# Side-chain substitutions in a nanobody directed at a PIN domain protein

The target was a PIN domain-containing protein from Actinomycetota, possibly a single domain of the full protein, with the sequence: MRGQEAEPRVLLSVVLSDANILFPRVLRDYVLYAMAHQLIRVSWSREILHEAVEHLIDKVEGFDDAAGERLVRAMNGTFPHSQVDLTAEAMAAVADFTLIDEDDRHVIAAAVAADATILCSDDRKGFPPEVMEALGIEWVTSDAMLCTLVEEAPETMLKVHRSAVSRLRGATDASTIAALRGAKAERTADLMEILLQQS

The starting binder was a nanobody (VHH) with the sequence: QLQLQESGPGLVKPSETLSLTCTVSGGSISKKFGNWGWIRQPPGKGLEWIGHIYYSGYAVYEPSLENRVTISVDTSKNQFSLKLSSVTAADTAVYYCARIRYKRRIDHRGQGTLVTVSS

The site was largely helical and rich in acidic residues. In the starting complex, Phe33 of the binder's CDR1 lay in a patch that included target Val53, Ile57 and Val72. From CDR2, Tyr54, Ser56 and Tyr58 gathered around target Glu47. In CDR3, Tyr102 rested against target Glu51 and His55, while three arginines reached target Glu54, Asp58, Asp101 and Asp103.

Residues are numbered sequentially along each chain, not by an antibody scheme. All structures and binding outcomes described here were computed, and none was measured. Each trial altered the current lead, initially the starting design.

## 1. Y58T

The CDR2 substitution Y58T was predicted to bind far worse than the starting design and was discarded. Tyr58 had packed against target Glu47, Leu86, Met91 and His106. Threonine stayed in contact with Glu47 and formed a hydrogen bond to it, but no longer reached the others. The new polar bond apparently could not replace a ring spanning this partly hydrophobic surface.

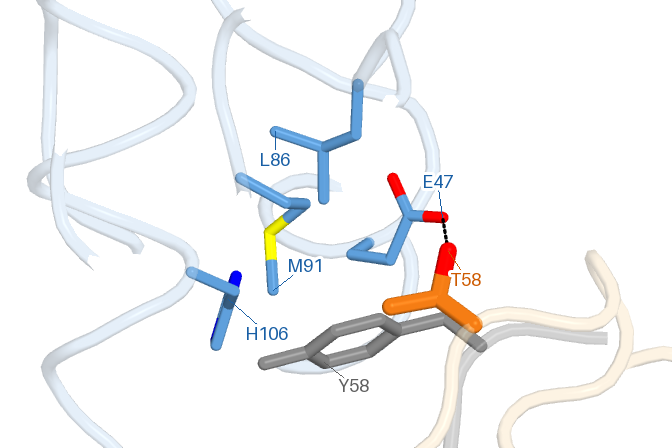
Y58T beside target Glu47, Leu86, Met91 and His106, with the old side chain in gray, the new one in orange and target residues in blue. Here and below, any dashes link polar atoms that lie close in one sampled model; the discussion ignores those that don't recur across predictions.

## 2. R104G

Predicted binding was essentially unchanged by R104G in CDR3, so the current lead was retained. Arg104 had formed salt bridges with target Asp101 and Asp103, whereas glycine made no consistent contact. Elsewhere, some packing on target Val72 and Glu54 disappeared, while binder Tyr55 met target His50 and binder Tyr102 gained a hydrogen bond to target His55. Either these gains offset the losses or the salt bridges had contributed little.

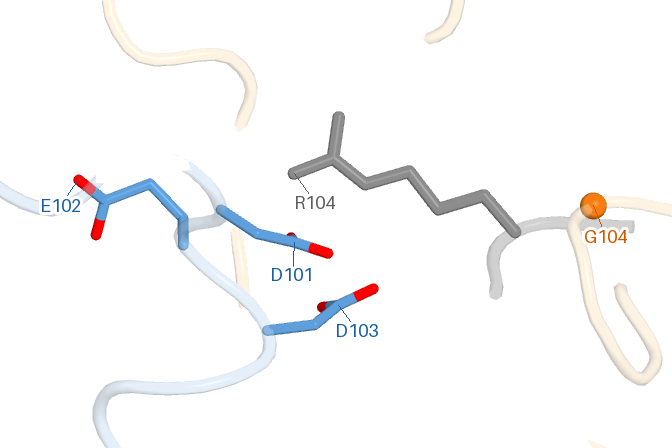
R104G with target Asp101, Glu102 and Asp103.

## 3. R101N

R101N, also in CDR3, was about level with the current lead by the score and was not adopted. Arg101 had lain against target Glu54 and hydrogen-bonded to its backbone, but the shorter asparagine only grazed that residue. The binder also lost a hydrogen bond to target His106, packing on Glu102 and a salt bridge to Asp101. These interactions therefore seemed dispensable in this background.

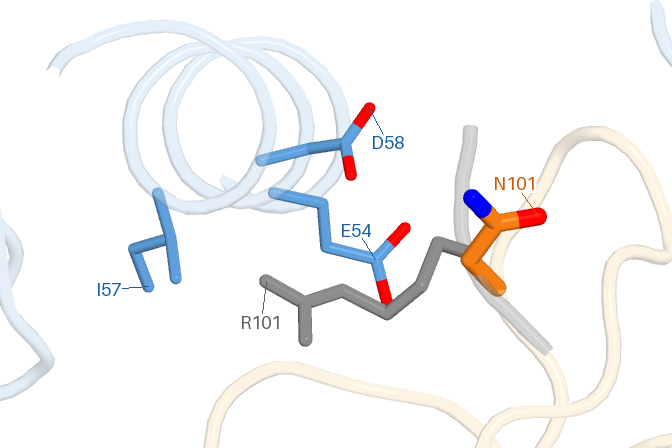
R101N near target Glu54, Ile57 and Asp58.

## 4. Y102R

With Y102R in CDR3, the nanobody was predicted to bind worse, and the tyrosine was kept. Its ring had rested on target Glu51 and His55. Arginine contacted Glu54 and His55, with hydrogen bonds to both, but left Glu51. Binder Phe33 gained a backbone hydrogen bond to target Asp65, while contacts with target Asp101 and Glu102 lapsed. Even on an acidic surface, a flexible cation appeared to be a poor exchange for this ring.

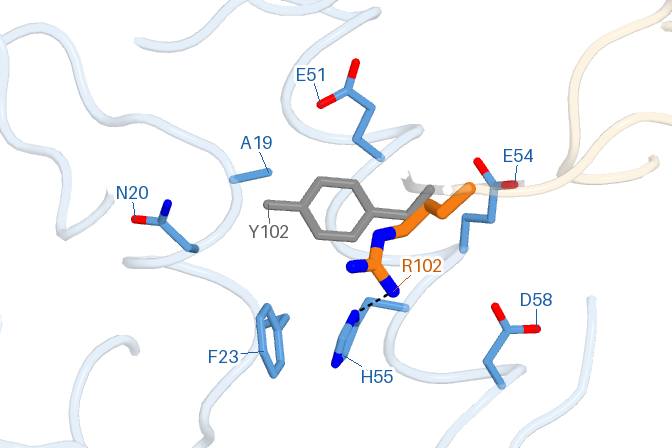
Y102R among target residues including Phe23, Glu51, Glu54 and His55.

## 5. K31R

The CDR1 substitution K31R was superior by the score and became the current lead. Lys31 had only brushed target Asp65 and Glu69, whereas arginine formed a salt bridge with Asp65. Another salt bridge appeared between binder Arg101 and target Asp58. The longer reach of arginine and its planar guanidinium group, which pairs well with a carboxylate, plausibly accounted for the gain.

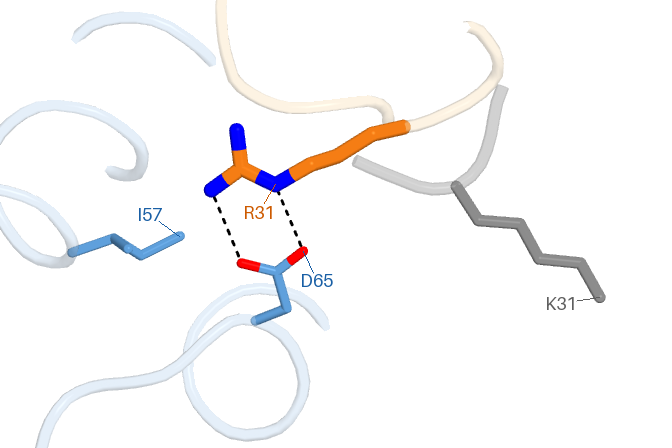
K31R with target Ile57 and Asp65.

## 6. V60S

Adding V60S in CDR2 gave a design that was predicted to bind better, and it was carried forward together with Arg31. Val60 had packed against target Glu102, while serine made only glancing contact with Glu102 and Asp103. The backbone of binder Lys32 also gained a hydrogen bond to target His50. A small polar residue may have suited this acidic edge because it left the carboxylates freer to remain hydrated.

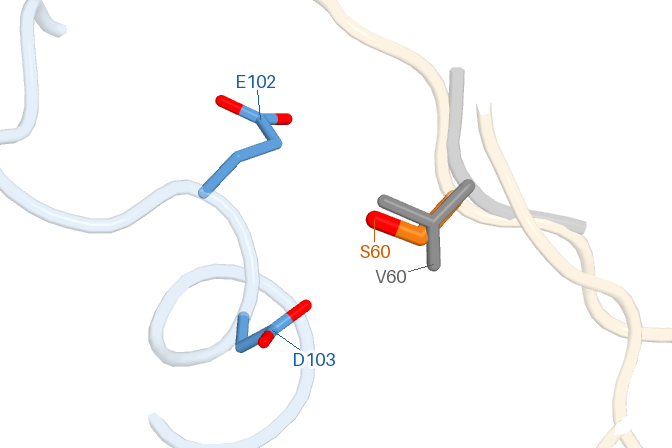
V60S beside target Glu102 and Asp103.

## 7. K32R

K32R in CDR1 was far inferior to the current lead by the score and was rejected. Like lysine, arginine packed against target Glu69, formed a salt bridge with it and made a backbone hydrogen bond to target His50. Elsewhere, binder Arg105 was no longer close to the like charge of target Lys59, which should if anything have helped. The contacts did not explain this result.

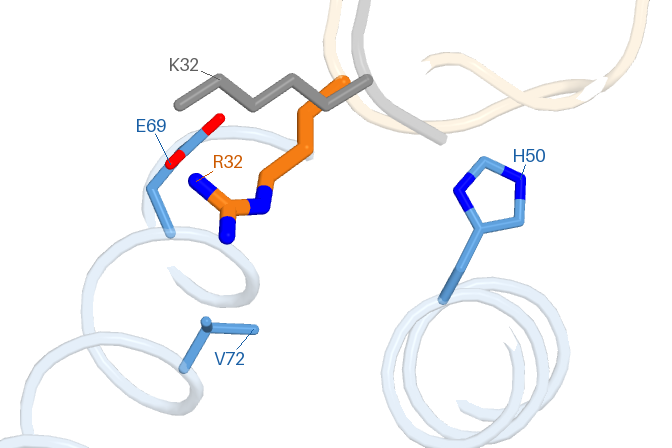
K32R with target His50, Glu69 and Val72.

## 8. Y102F

The Y102F variant was predicted to bind far worse, leaving the current lead in place. In that lead, Tyr102 packed against target Phe23, Glu51 and His55, and its backbone hydrogen-bonded to Glu54. Phenylalanine retained only Glu51 and His55, and binder Tyr54 also lost its packing on target Glu51. The hydroxyl may have helped seat the ring in these polar surroundings, although it had no identified hydrogen-bond partner on the target in the current lead.

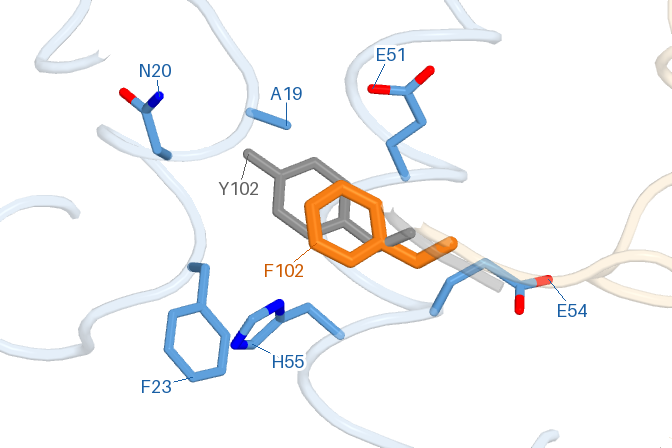
Y102F amid target residues including Phe23, Glu51, Glu54 and His55.

## 9. Y54S

Y54S in CDR2 proved far inferior by the score and was dropped. Tyr54 had packed against target Glu47 and Glu51 and hydrogen-bonded to Glu51 and His106. The serine variant could not be placed reliably on the target, so its contacts were unknown. Serine keeps a hydroxyl, but presumably lacked both the reach and the packing surface of the ring.

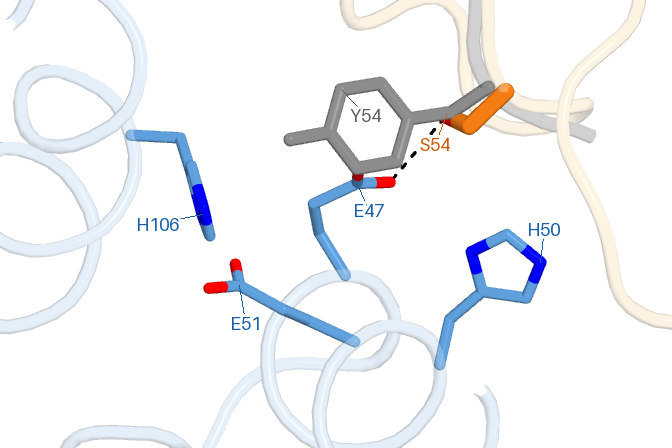
Y54S with target Glu47, His50, Glu51 and His106.

## 10. Y102I

The nanobody carrying Y102I was predicted to bind worse than the current lead and was set aside. Isoleucine touched only target His55, giving up Phe23, Glu51 and the backbone hydrogen bond to Glu54. Like arginine and phenylalanine, it did not reproduce the contacts of tyrosine, which suggested that ring and hydroxyl both mattered. Why it fared less badly than phenylalanine was not evident from the contacts.

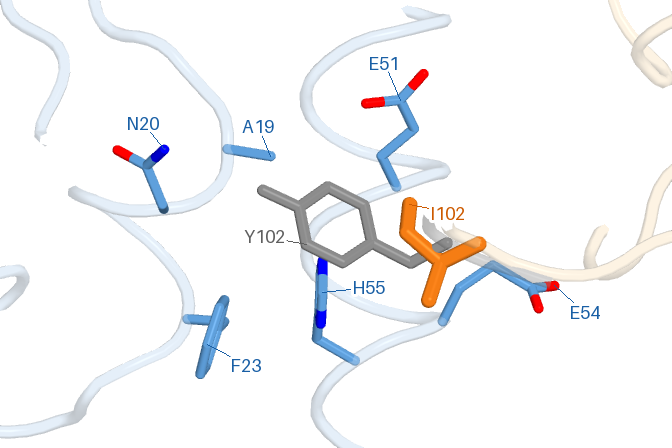
Y102I near target residues including Phe23, Glu51, Glu54 and His55.

## 11. Y54H

By the score, Y54H was far inferior, and Tyr54 was retained. Histidine lay against target Arg46, Glu47 and His50 and hydrogen-bonded to His50, abandoning the tyrosine's bonds to Glu51 and His106. Binder Tyr55 and Tyr58 gained contacts, but CDR1 lost its salt bridge to target Asp65 and its backbone bond to His50, and binder Trp49 left target Glu102. Taken with Y54S, this implied that neither a smaller ring nor a hydroxyl alone was sufficient.

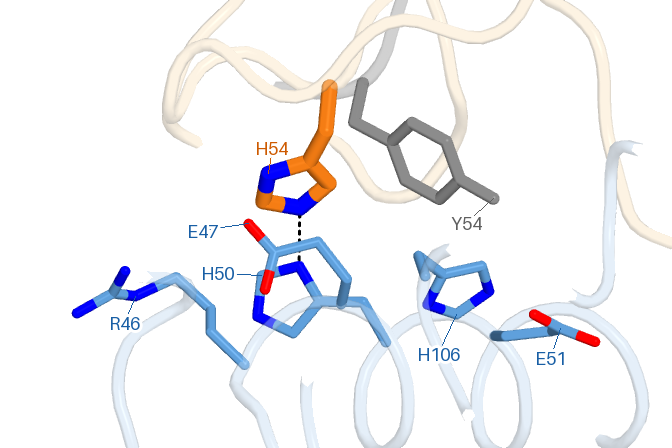
Y54H with target Arg46, Glu47, His50, Glu51 and His106.

## 12. K32Q+Y58N

The double substitution K32Q+Y58N was predicted to bind far worse and was not kept. It removed both the CDR1 charge that paired with target Glu69 and the CDR2 ring that covered target Glu47, Leu86, Met91 and His106. No dependable model of the complex emerged. The earlier Y58T result made loss of the ring a plausible cause, but the two effects could not be separated.

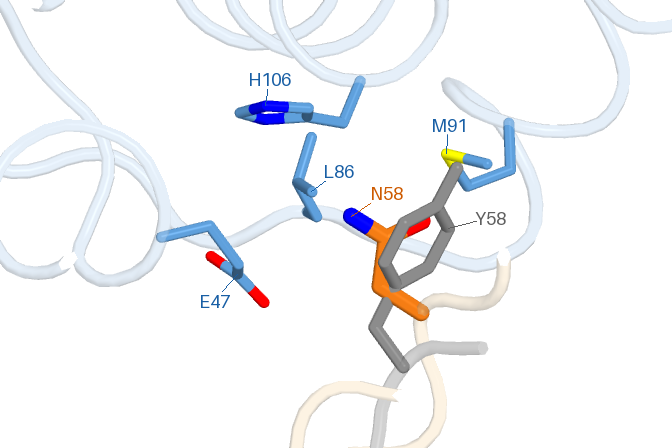
Y58N beside target Glu47, Leu86, Met91 and His106.

## 13. F33Y

F33Y in CDR1 was predicted to bind about as well as the current lead, which therefore stood. Tyrosine preserved the packing of Phe33 on target His50, Val53, Ile57, Asp65 and Glu69 and added a hydrogen bond to Glu69. It lost contact with Glu54, Gly68 and Val72. The polar gain and the reduced packing may have roughly cancelled.

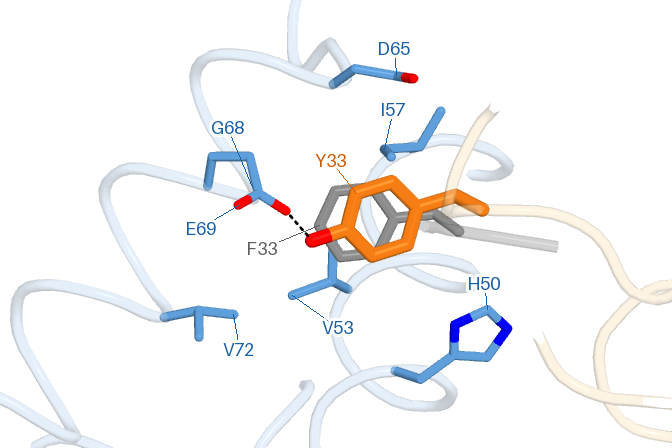
F33Y among target His50, Val53, Ile57, Asp65, Gly68, Glu69 and Val72.

## 14. Y58Q

Y58Q gave a design far inferior by the score, and it was discarded. Its position on the target was too uncertain for contacts to be assigned. Glutamine is longer than threonine or asparagine, yet likewise offers no aromatic face to target Leu86, Met91 and His106. All three replacements were consistent with a need for broad packing at binder position 58.

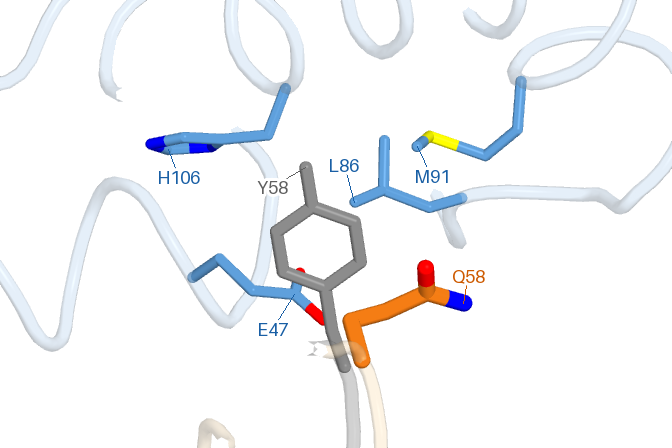
Y58Q with target Glu47, Leu86, Met91 and His106.

## 15. R31Y+Y61F

The pair R31Y+Y61F was predicted to bind far better and became the current lead. In CDR1, Tyr31 replaced the salt bridge to target Asp65 with a hydrogen bond and packing against the same residue. In CDR2, Phe61 only skimmed target Glu102, as the tyrosine had. Binder Arg105 gained packing on target Asp58, while salt bridges from binder Arg101 to target Glu54 and from binder Arg104 to target Asp101 were lost. The local contacts changed more at position 31, but neither substitution was tested alone, so the gain could be assigned only to the pair.

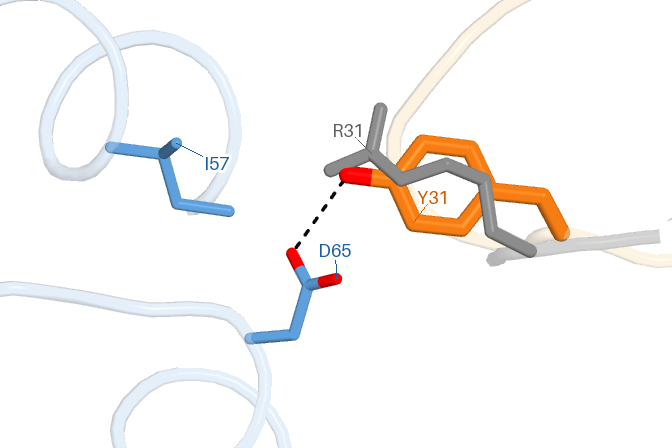
R31Y beside target Ile57 and Asp65.

## The resulting design and the preferences of the site

The best design overall carried K31Y+V60S+Y61F relative to the starting nanobody. It was predicted to bind far better than that design, and its interface was modelled with confidence.

Its sequence was: QLQLQESGPGLVKPSETLSLTCTVSGGSISYKFGNWGWIRQPPGKGLEWIGHIYYSGYASFEPSLENRVTISVDTSKNQFSLKLSSVTAADTAVYYCARIRYKRRIDHRGQGTLVTVSS

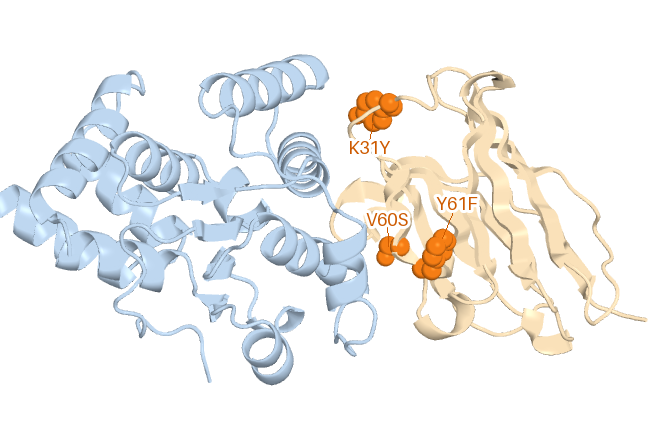
The whole final complex, with the target in pale blue, the binder in pale orange and side chains that differ from the start as orange spheres.

The predictions favored an interface carried by aromatic residues, despite the acidity of the site. Binder Tyr54 lay against target Glu47 and Glu51, binder Tyr58 covered target Glu47, Leu86, Met91 and His106, and binder Tyr102 met target Phe23, Glu51 and His55. Tyrosine was preferred to every alternative tried at these positions. At binder position 33, either phenylalanine or tyrosine suited the patch around target Val53 and Ile57.

Around this core, the predictions favored lysine at binder position 32, opposite target Glu69, and the small, polar serine at position 60. At position 31 they favored a side chain able to engage target Asp65, with tyrosine alongside binder Phe61 the best combination tried. Binder Arg101 and Arg104 could each be replaced in the starting design with little predicted effect, while binder Arg105, paired with target Asp58, was never varied. The changes to avoid, by these predictions, were non-aromatic polar residues in place of the three core tyrosines, isoleucine at position 102, and the seemingly conservative K32R, Y54H and Y102F.